# Substitutions in a nanobody directed at a DUF3050 domain-containing protein

The site on this DUF3050 domain-containing protein poses a mixed chemical problem. Its largely helical surface sets nonpolar side chains beside carboxylates and amides, so a binder must cover the former while compensating the latter for the water they lose.

Target sequence: MHPKISKIQESIAPLRQQIINHKVYTEISELEDLRIFMEHHIYAVWDFMSLLKALQVNLTCTTLPWVPVGDAVTRQLINEIVAGEEADVDAHGNVKSHFELYLDAMAQCGADVSTINKLLISLNNGRSLEMALELAQVPAAGQAFINSTFETINSNQAHLQAASFTFGREDLIPNMFLSMVNDLNSTQPEQVSDFKYYLERHIEVDGDHHSHLALSMTEKLCSADEAFWLEAEETAKQALQQRINLWDAAYAAIVKNKAVLVS

Starting nanobody sequence: EVQLLESGGGLVQPGGSLRLSCAASGFDVDDYAMSWVRQAPGKGPEWVSGIPRRTGKTYYADSVKGRFTISRDNSKNTLYLQMNSLRAEDTAVYYCARSSAVVYLLSFDYRGQGTLVTVSS

Folding the sequences together gives this model.
Amino acid sequence: MHPKISKIQESIAPLRQQIINHKVYTEISELEDLRIFMEHHIYAVWDFMSLLKALQVNLTCTTLPWVPVGDAVTRQLINEIVAGEEADVDAHGNVKSHFELYLDAMAQCGADVSTINKLLISLNNGRSLEMALELAQVPAAGQAFINSTFETINSNQAHLQAASFTFGREDLIPNMFLSMVNDLNSTQPEQVSDFKYYLERHIEVDGDHHSHLALSMTEKLCSADEAFWLEAEETAKQALQQRINLWDAAYAAIVKNKAVLVS
Amino acid sequence: EVQLLESGGGLVQPGGSLRLSCAASGFDVDDYAMSWVRQAPGKGPEWVSGIPRRTGKTYYADSVKGRFTISRDNSKNTLYLQMNSLRAEDTAVYYCARSSAVVYLLSFDYRGQGTLVTVSS
Repeated sequence: MHPKISKIQESIAPLRQQIINHKVYTEISELEDLRIFMEHHIYAVWDFMSLLKALQVNLTCTTLPWVPVGDAVTRQLINEIVAGEEADVDAHGNVKSHFELYLDAMAQCGADVSTINKLLISLNNGRSLEMALELAQVPAAGQAFINSTFETINSNQAHLQAASFTFGREDLIPNMFLSMVNDLNSTQPEQVSDFKYYLERHIEVDGDHHSHLALSMTEKLCSADEAFWLEAEETAKQALQQRINLWDAAYAAIVKNKAVLVS
Repeated sequence: EVQLLESGGGLVQPGGSLRLSCAASGFDVDDYAMSWVRQAPGKGPEWVSGIPRRTGKTYYADSVKGRFTISRDNSKNTLYLQMNSLRAEDTAVYYCARSSAVVYLLSFDYRGQGTLVTVSS
């Protein structure tokens, strides 16, 4: 493993542990808690595709006439993930993106999808991202998360986008959360089975092959540039901090909802 | 097999009204988000309106908001588009579309053959 990769991994480890051990995961005990979690998580699920597409634009040829450019192994990684994220299948064999799988999961468990639909309809109507977030009334932590992702996208700096993708968007799903989702599914499969399927698809697709290629992509983009390595480390930390902030907001919303129900 | 059949198109004067119908078979229209999409001559498809599954919430493109109303009748398995205050720019082939995700409104896996609406003096 490259020494600079190891340094970044050591530097981000405390933030990774805050996500893995986040109190939101232990607070989810009932279906309503899961709904609130998903209503926050959806923004990270949605904006991931924009980060991935930014890498595709910068590191592959998306223009006509087509000319193959850049590192071939990097092109393999990006295009495999794009295909897997945008053109997967649901449990019934219907073609769907992972975002659409997540929306089906939200619908099945009764989570509110109106805010995310308002956001995307506003964007389709030609609103700027800033206006669309405001008009849809996306929760503040969701707006901050999305704005941080798009700051990285709009930098047009491939090493920042790669670092955010490689280190900042890792699915850090603790085993206790998977166990809780499985328990809910065993008693309420008609409400949770799509979310279980979504989680399983993410774990299968994000195997060691893609993790290794993502590390290699980041290493190649930073190369011998000490400033790029420092910027990549900082960007990775910022992305993880935004995930922590989003989980904090989901946790607070779950706790607030439980207090209202008791009162 | 999934089928969608649009009807109710025709020639109408500016300011007039039409009601489009979409008869669905092979699935329950209430189980999916449903949309109307239109394609004007020489243009690409434009999403017009959508209704999420099992709710009465409705969504519209800015170009038709306040003039068009989407609805569905579950007993007839039919989607409707009430079009009022029609303008020349509304001239298009109108398609009924079933969403590619059960709650998502902006992409689809099935559509009908369409019904032509012409708004002209």

All structures and binding effects here are computed, and experiments might show otherwise. Numbering is sequential along each chain and follows no antibody scheme. Residues belong to the binder unless labelled as the target's.

The starting design binds mainly through CDR3 in the model. Each variant is built on and compared with the baseline, the best design so far.

## Design 1: Ala101Ser

Ala101 in CDR3 rests against target Glu100. With Ala101Ser, the binder is predicted to bind the target far more tightly. The new hydroxyl offers a likely reason, since Ser101 hydrogen-bonds to target Asp104 while adding little bulk. Asp62 also gains a hydrogen bond to target Asn125, and Tyr104 meets target Glu100. This design becomes the baseline.

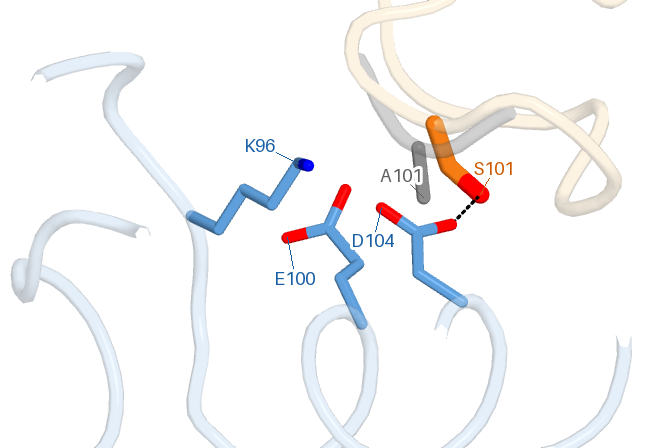
Ala101Ser with target Lys96, Glu100 and Asp104, showing the old side chain in gray, the new one in orange and target residues in blue. The close-ups each come from a single predicted structure, whose polar contacts are dashed; a bond that most other predictions lack is treated as absent in the text.

## Design 2: Ser100Trp

Ser100 in CDR3 hydrogen-bonds to target Glu100. Ser100Trp, when placed in the baseline, shifts predicted binding very unfavorably. The model finds no reliable placement for the binder. The indole probably cannot replace a compact hydroxyl beside the carboxylate, and Ser100 stays.

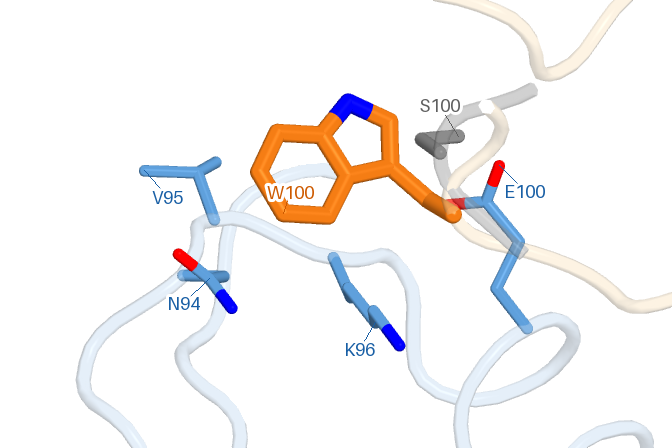
Ser100Trp with target Asn94, Val95, Lys96 and Glu100.

## Design 3: Ser100Phe, Ser107Asn and Phe108Leu

In CDR3, Ser100 and Ser107 both hydrogen-bond to target Glu100, while Phe108 has no persistent target contact. Computed binding under these substitutions is severely impaired, and the bound arrangement is uncertain. Removing both hydroxyls may deprive the carboxylate of its partners, although the effects cannot be separated here. The baseline is unchanged.

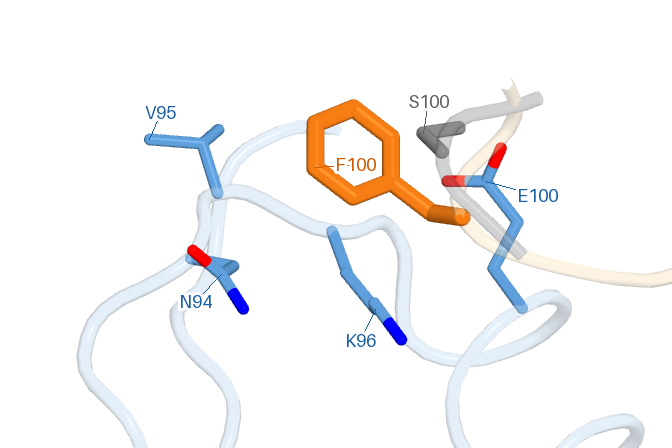
Ser100Phe with target Asn94, Val95, Lys96 and Glu100.

## Design 4: Tyr59Arg, Tyr104Thr and Leu106Phe

Tyr59 in CDR2 lies against target Asn117, Lys118 and Ile121. In CDR3, Tyr104 covers target Phe99, Glu100, Leu103 and Leu120, and Leu106 meets target Leu120, Ile121 and Asn124. With all three replaced, the binder is expected to bind far less tightly. No dependable complex emerges. Adding charge, removing a ring and enlarging a leucine may together spoil the fit to this largely nonpolar patch. None is retained.

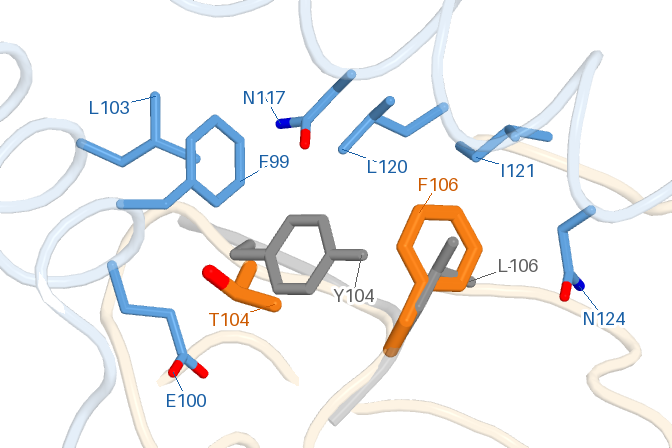
Tyr104Thr and Leu106Phe, overlaid on the earlier design's pose, with target Phe99, Leu103, Leu120 and Ile121.

## Design 5: Lys57Tyr, Tyr59Thr and Leu105Gln

Lys57 in CDR2 grazes target Asp112 and Ser114. Leu105 in CDR3 lightly contacts target Asn117 and Ile121, against which Tyr59 sits more firmly. These substitutions, when placed in the baseline, shift modelled binding sharply for the worse. The new contacts cannot be assigned, but threonine may be too short to cover the helix as tyrosine does. The baseline stands.

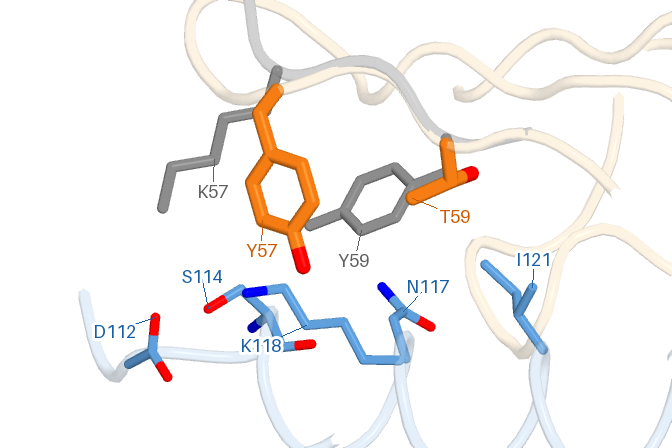
Tyr59Thr and Lys57Tyr, overlaid on the earlier design's pose, with target Asp112, Ser114, Asn117, Lys118 and Ile121.

## Design 6: Lys57His, Tyr59Ile and Ser101Asn

Lys57 skims target Asp112 and Ser114, Tyr59 covers the helix around target Ile121, and Ser101 bonds to target Asp104. Predicted binding under the three substitutions is greatly impaired, with no well-defined complex. Branched isoleucine may be a poor substitute for a flat ring, or asparagine may misplace the donor that serine supplies. All three are set aside.

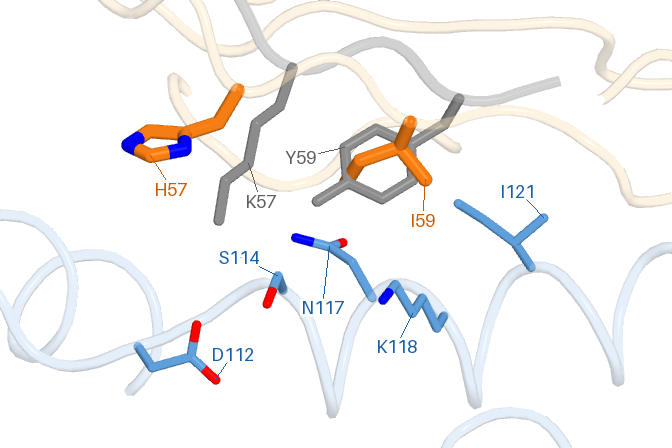
Tyr59Ile and Lys57His with target Asp112, Ser114, Asn117, Lys118 and Ile121.

## Design 7: Val103Ile

Val103 in CDR3 nestles among target Leu103, Ala107 and Val113, and its backbone hydrogen-bonds to target Asn117. With Val103Ile, the binder is predicted to bind much less tightly and can no longer be placed reliably. Both side chains are nonpolar and beta-branched, which suggests that this recess lacks room for even one more carbon. Valine stays.

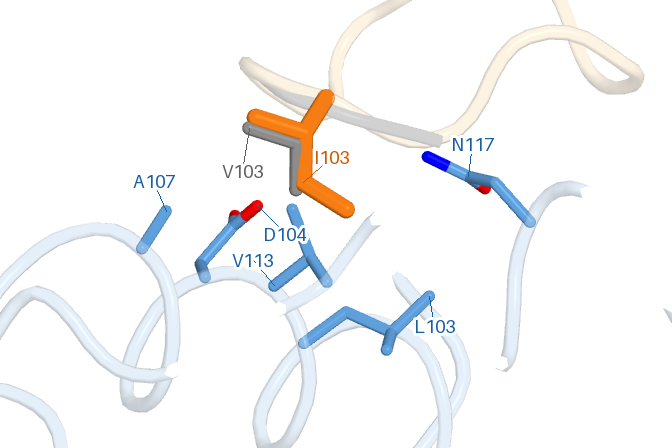
Val103Ile with target Leu103, Ala107, Val113 and Asn117.

## Design 8: Tyr59Leu, Ser100Asn and Leu106Lys

Tyr59 and Leu106 both lean on target Ile121, Leu106 also reaches target Leu120, and Ser100 bonds to target Glu100. Placed in the baseline, the substitutions cause a large unfavorable shift in computed binding and leave the geometry unresolved. Burying lysine's charge against nonpolar residues is a plausible cost, though either other change could contribute. None is carried forward.

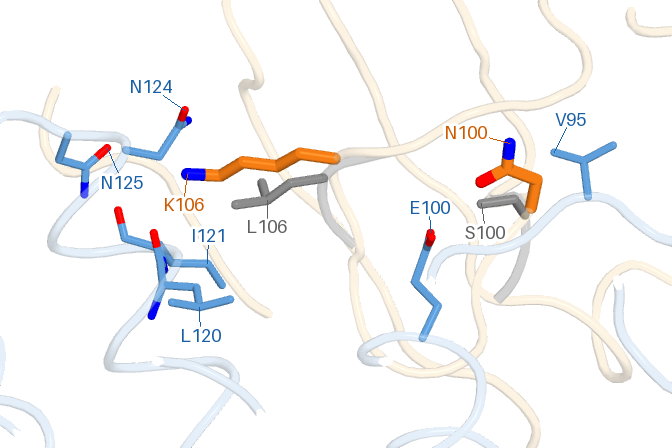
Leu106Lys and Ser100Asn, overlaid on the earlier design's pose, with target Glu100, Leu120, Ile121 and Asn124.

## Design 9: Ser107Asn

Ser107, which hydrogen-bonds to target Glu100, now changes alone. Modelled binding under Ser107Asn is strongly impaired, and no trustworthy arrangement results. Asparagine can also donate hydrogen bonds, so the position probably depends on serine's size and reach. This substitution could by itself account for the outcome of design 3. Ser107 is kept.

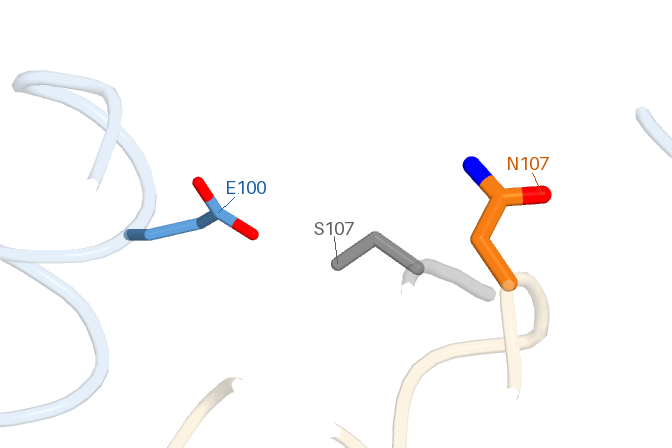
Ser107Asn with target Glu100.

## Design 10: Asp28Thr, Pro52Glu and Val102Thr

Neither Asp28 in CDR1 nor Pro52 in CDR2 contacts the target consistently. Val102 in CDR3 rests on target Asp104 and bonds to it through the backbone. With these substitutions, the binder is predicted to bind more tightly.

Glu52 now lies against target Ser114 and hydrogen-bonds to it, Thr102 hydrogen-bonds to target Asp104, and Thr28 remains without a partner. The backbones of Tyr60 and Asp62 gain bonds to target Asn125. Ser101 trades its bond to target Asp104 for contact with target Glu100, which Tyr104 relinquishes. The added polar contacts may explain the gain, but no single substitution can be credited. All three enter the baseline.

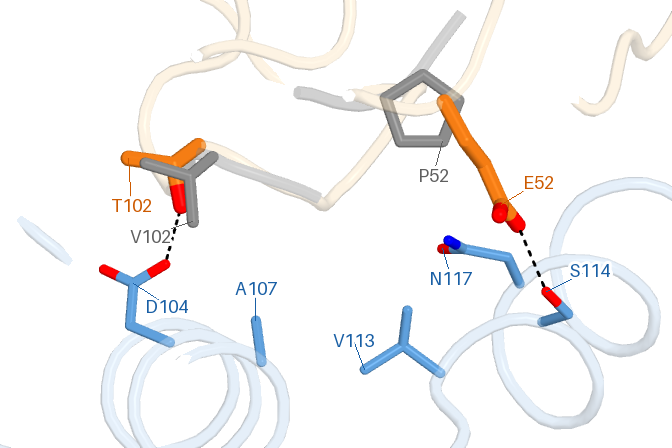
Val102Thr and Pro52Glu with target Asp104, Ala107, Val113, Ser114 and Asn117.

## Design 11: Lys57Ser

In this baseline, Lys57 touches and hydrogen-bonds to target Ser114. Introducing Lys57Ser leaves predicted binding about where it was. Ser57 makes no lasting contact, so the lysine's bond seems to contribute little, perhaps because Glu52 engages the same residue. The baseline keeps Lys57.

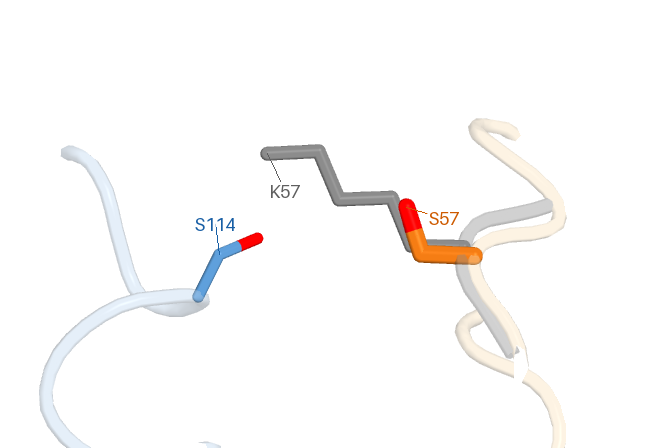
Lys57Ser with target Ser114.

## Design 12: Arg53Val, Tyr59Asp and Ser101Lys

Arg53 in CDR2 brushes target Ala107 and Gln108, Tyr59 lies on target Lys118 and Ile121, and Ser101 contacts target Glu100. Computed binding under these substitutions is heavily impaired, and the binder's position is indeterminate. Aspartate would put a charge beside target Ile121, while lysine may be too long for position 101 despite the nearby acids. The baseline is retained.

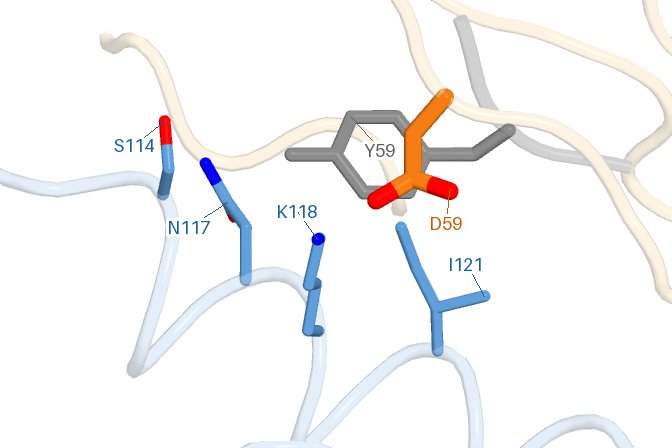
Tyr59Asp with target Ser114, Asn117, Lys118 and Ile121.

## Design 13: Arg53Gly

Arg53, with its marginal contact to target Ala107 and Gln108, is replaced alone. With Arg53Gly, the binder is expected to bind more tightly. Gly53 has no stable contact of its own, but its neighbors rearrange. Glu52 leaves target Ser114 to hydrogen-bond with target Asn117, which Tyr59 again touches. Lys57 stops resting on target Ser114 and forms a salt bridge with target Asp112. Glycine's flexibility, or the removal of a bulky cation, may let CDR2 settle more favorably. This design becomes the baseline.

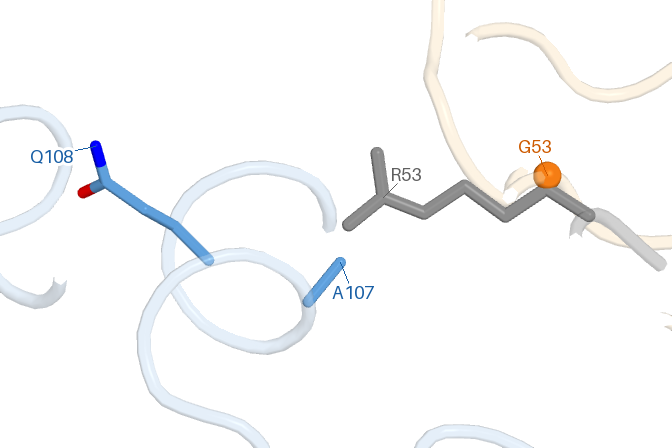
Arg53Gly with target Ala107 and Gln108.

## Design 14: Glu52Leu, Arg54Tyr and Lys57Asn

In CDR2, Glu52 bonds to target Asn117, Arg54 grazes target Ala107 and Gln108, and Lys57 pairs with target Asp112. The substitutions, when placed in the baseline, shift modelled binding very unfavorably. Leu52 only just reaches target Val113 and Asn117, and neither Tyr54 nor Asn57 holds a contact. Losing the hydrogen bond and the salt bridge together is a likely cause. None is kept.

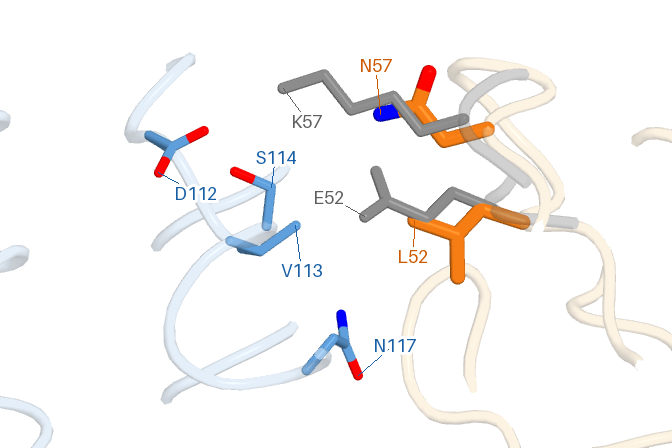
Glu52Leu and Lys57Asn with target Asp112, Val113, Ser114 and Asn117.

## Design 15: Glu52Ala, Gly56Asp and Thr102Val

Glu52 bonds to target Asn117, Gly56 in CDR2 has no regular partner, and the Thr102 backbone bonds to target Asp104. Predicted binding under these substitutions is impaired. Val102 preserves the backbone bond and rests on target Asp104, and Ser100 gains a bond to the backbone of target Val95. However, Ala52 and Asp56 do not engage the target, and Lys57 loses its salt bridge. Weaker anchoring by CDR2 may therefore be responsible. The baseline is unchanged.

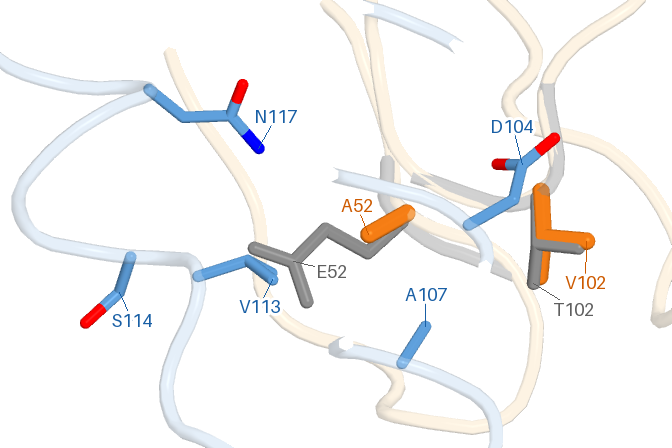
Thr102Val and Glu52Ala with target Asp104, Ala107, Val113, Ser114 and Asn117.

## Design 16: Tyr104Trp, Leu105Asp and Ser107Gln

Tyr104 covers target Phe99, Glu100, Leu103 and Leu120, Leu105 skims target Asn117 and Ile121, and Ser107 bonds to target Glu100. With these substitutions, the binder is predicted to bind far less tightly, and no credible complex is obtained. Lengthening residue 107 may be enough, as design 9 suggests, but the larger ring and new charge could also interfere. None is adopted.

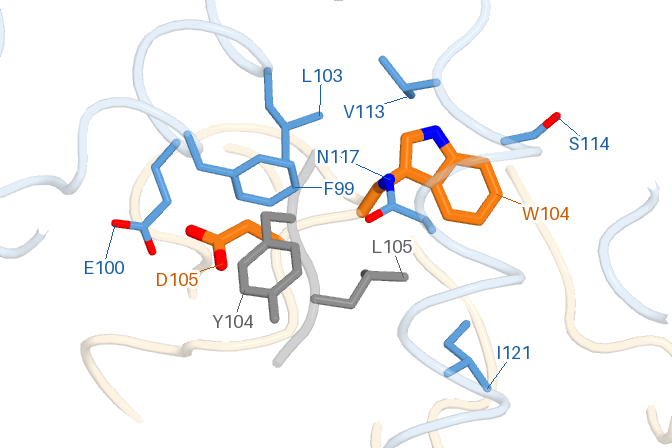
Tyr104Trp and Leu105Asp with target Phe99, Glu100, Leu103, Asn117 and Ile121.

## Ala101Ser, Asp28Thr, Pro52Glu, Val102Thr and Arg53Gly combined

Design 13 is the best overall. It is predicted to bind far better than the start, and its interface is modelled with confidence.

Final sequence: EVQLLESGGGLVQPGGSLRLSCAASGFTVDDYAMSWVRQAPGKGPEWVSGIEGRTGKTYYADSVKGRFTISRDNSKNTLYLQMNSLRAEDTAVYYCARSSSTVYLLSFDYRGQGTLVTVSS

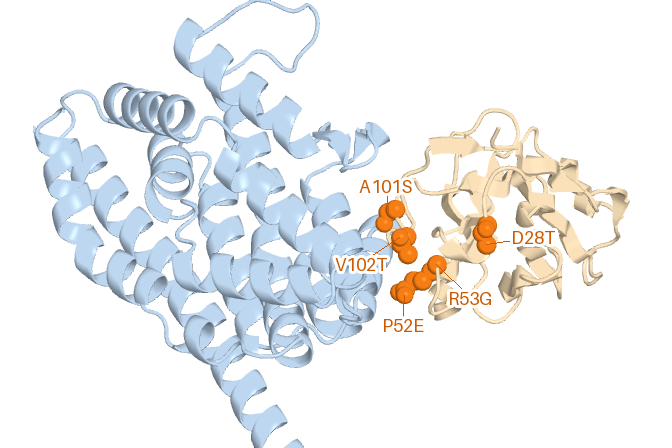
The whole final complex, with the target in pale blue, the binder in pale orange and side chains that differ from the start as orange spheres.

The predictions favor a closely fitted nonpolar center in CDR3. Val103 sits among target Leu103, Ala107 and Val113, while Tyr104 and Leu106 cover the patch around target Leu120. Tyr59 and framework Trp47 extend this cover over target Ile121. The support for Tyr59, Tyr104 and Leu106 comes only from combined substitutions, and Trp47 is untested.

Beside the target's acids, the models favor small hydroxyl-bearing residues. Ser107 bonds to target Glu100, Ser101 and the Thr102 backbone to target Asp104, and the Ser100 backbone to target Lys96. At the rim, they favor glycine at position 53, with Glu52 reaching target Asn117 and Lys57 reaching target Asp112, although that lysine appears dispensable before its salt bridge forms. Framework Asp62, also untested, engages target Asn125 and Arg127.

The predictions argue most directly against enlarging residues 100, 103 or 107. Less directly, they argue against placing charge on the nonpolar patch, removing the ring at position 59, or stripping CDR2 of its polar contacts.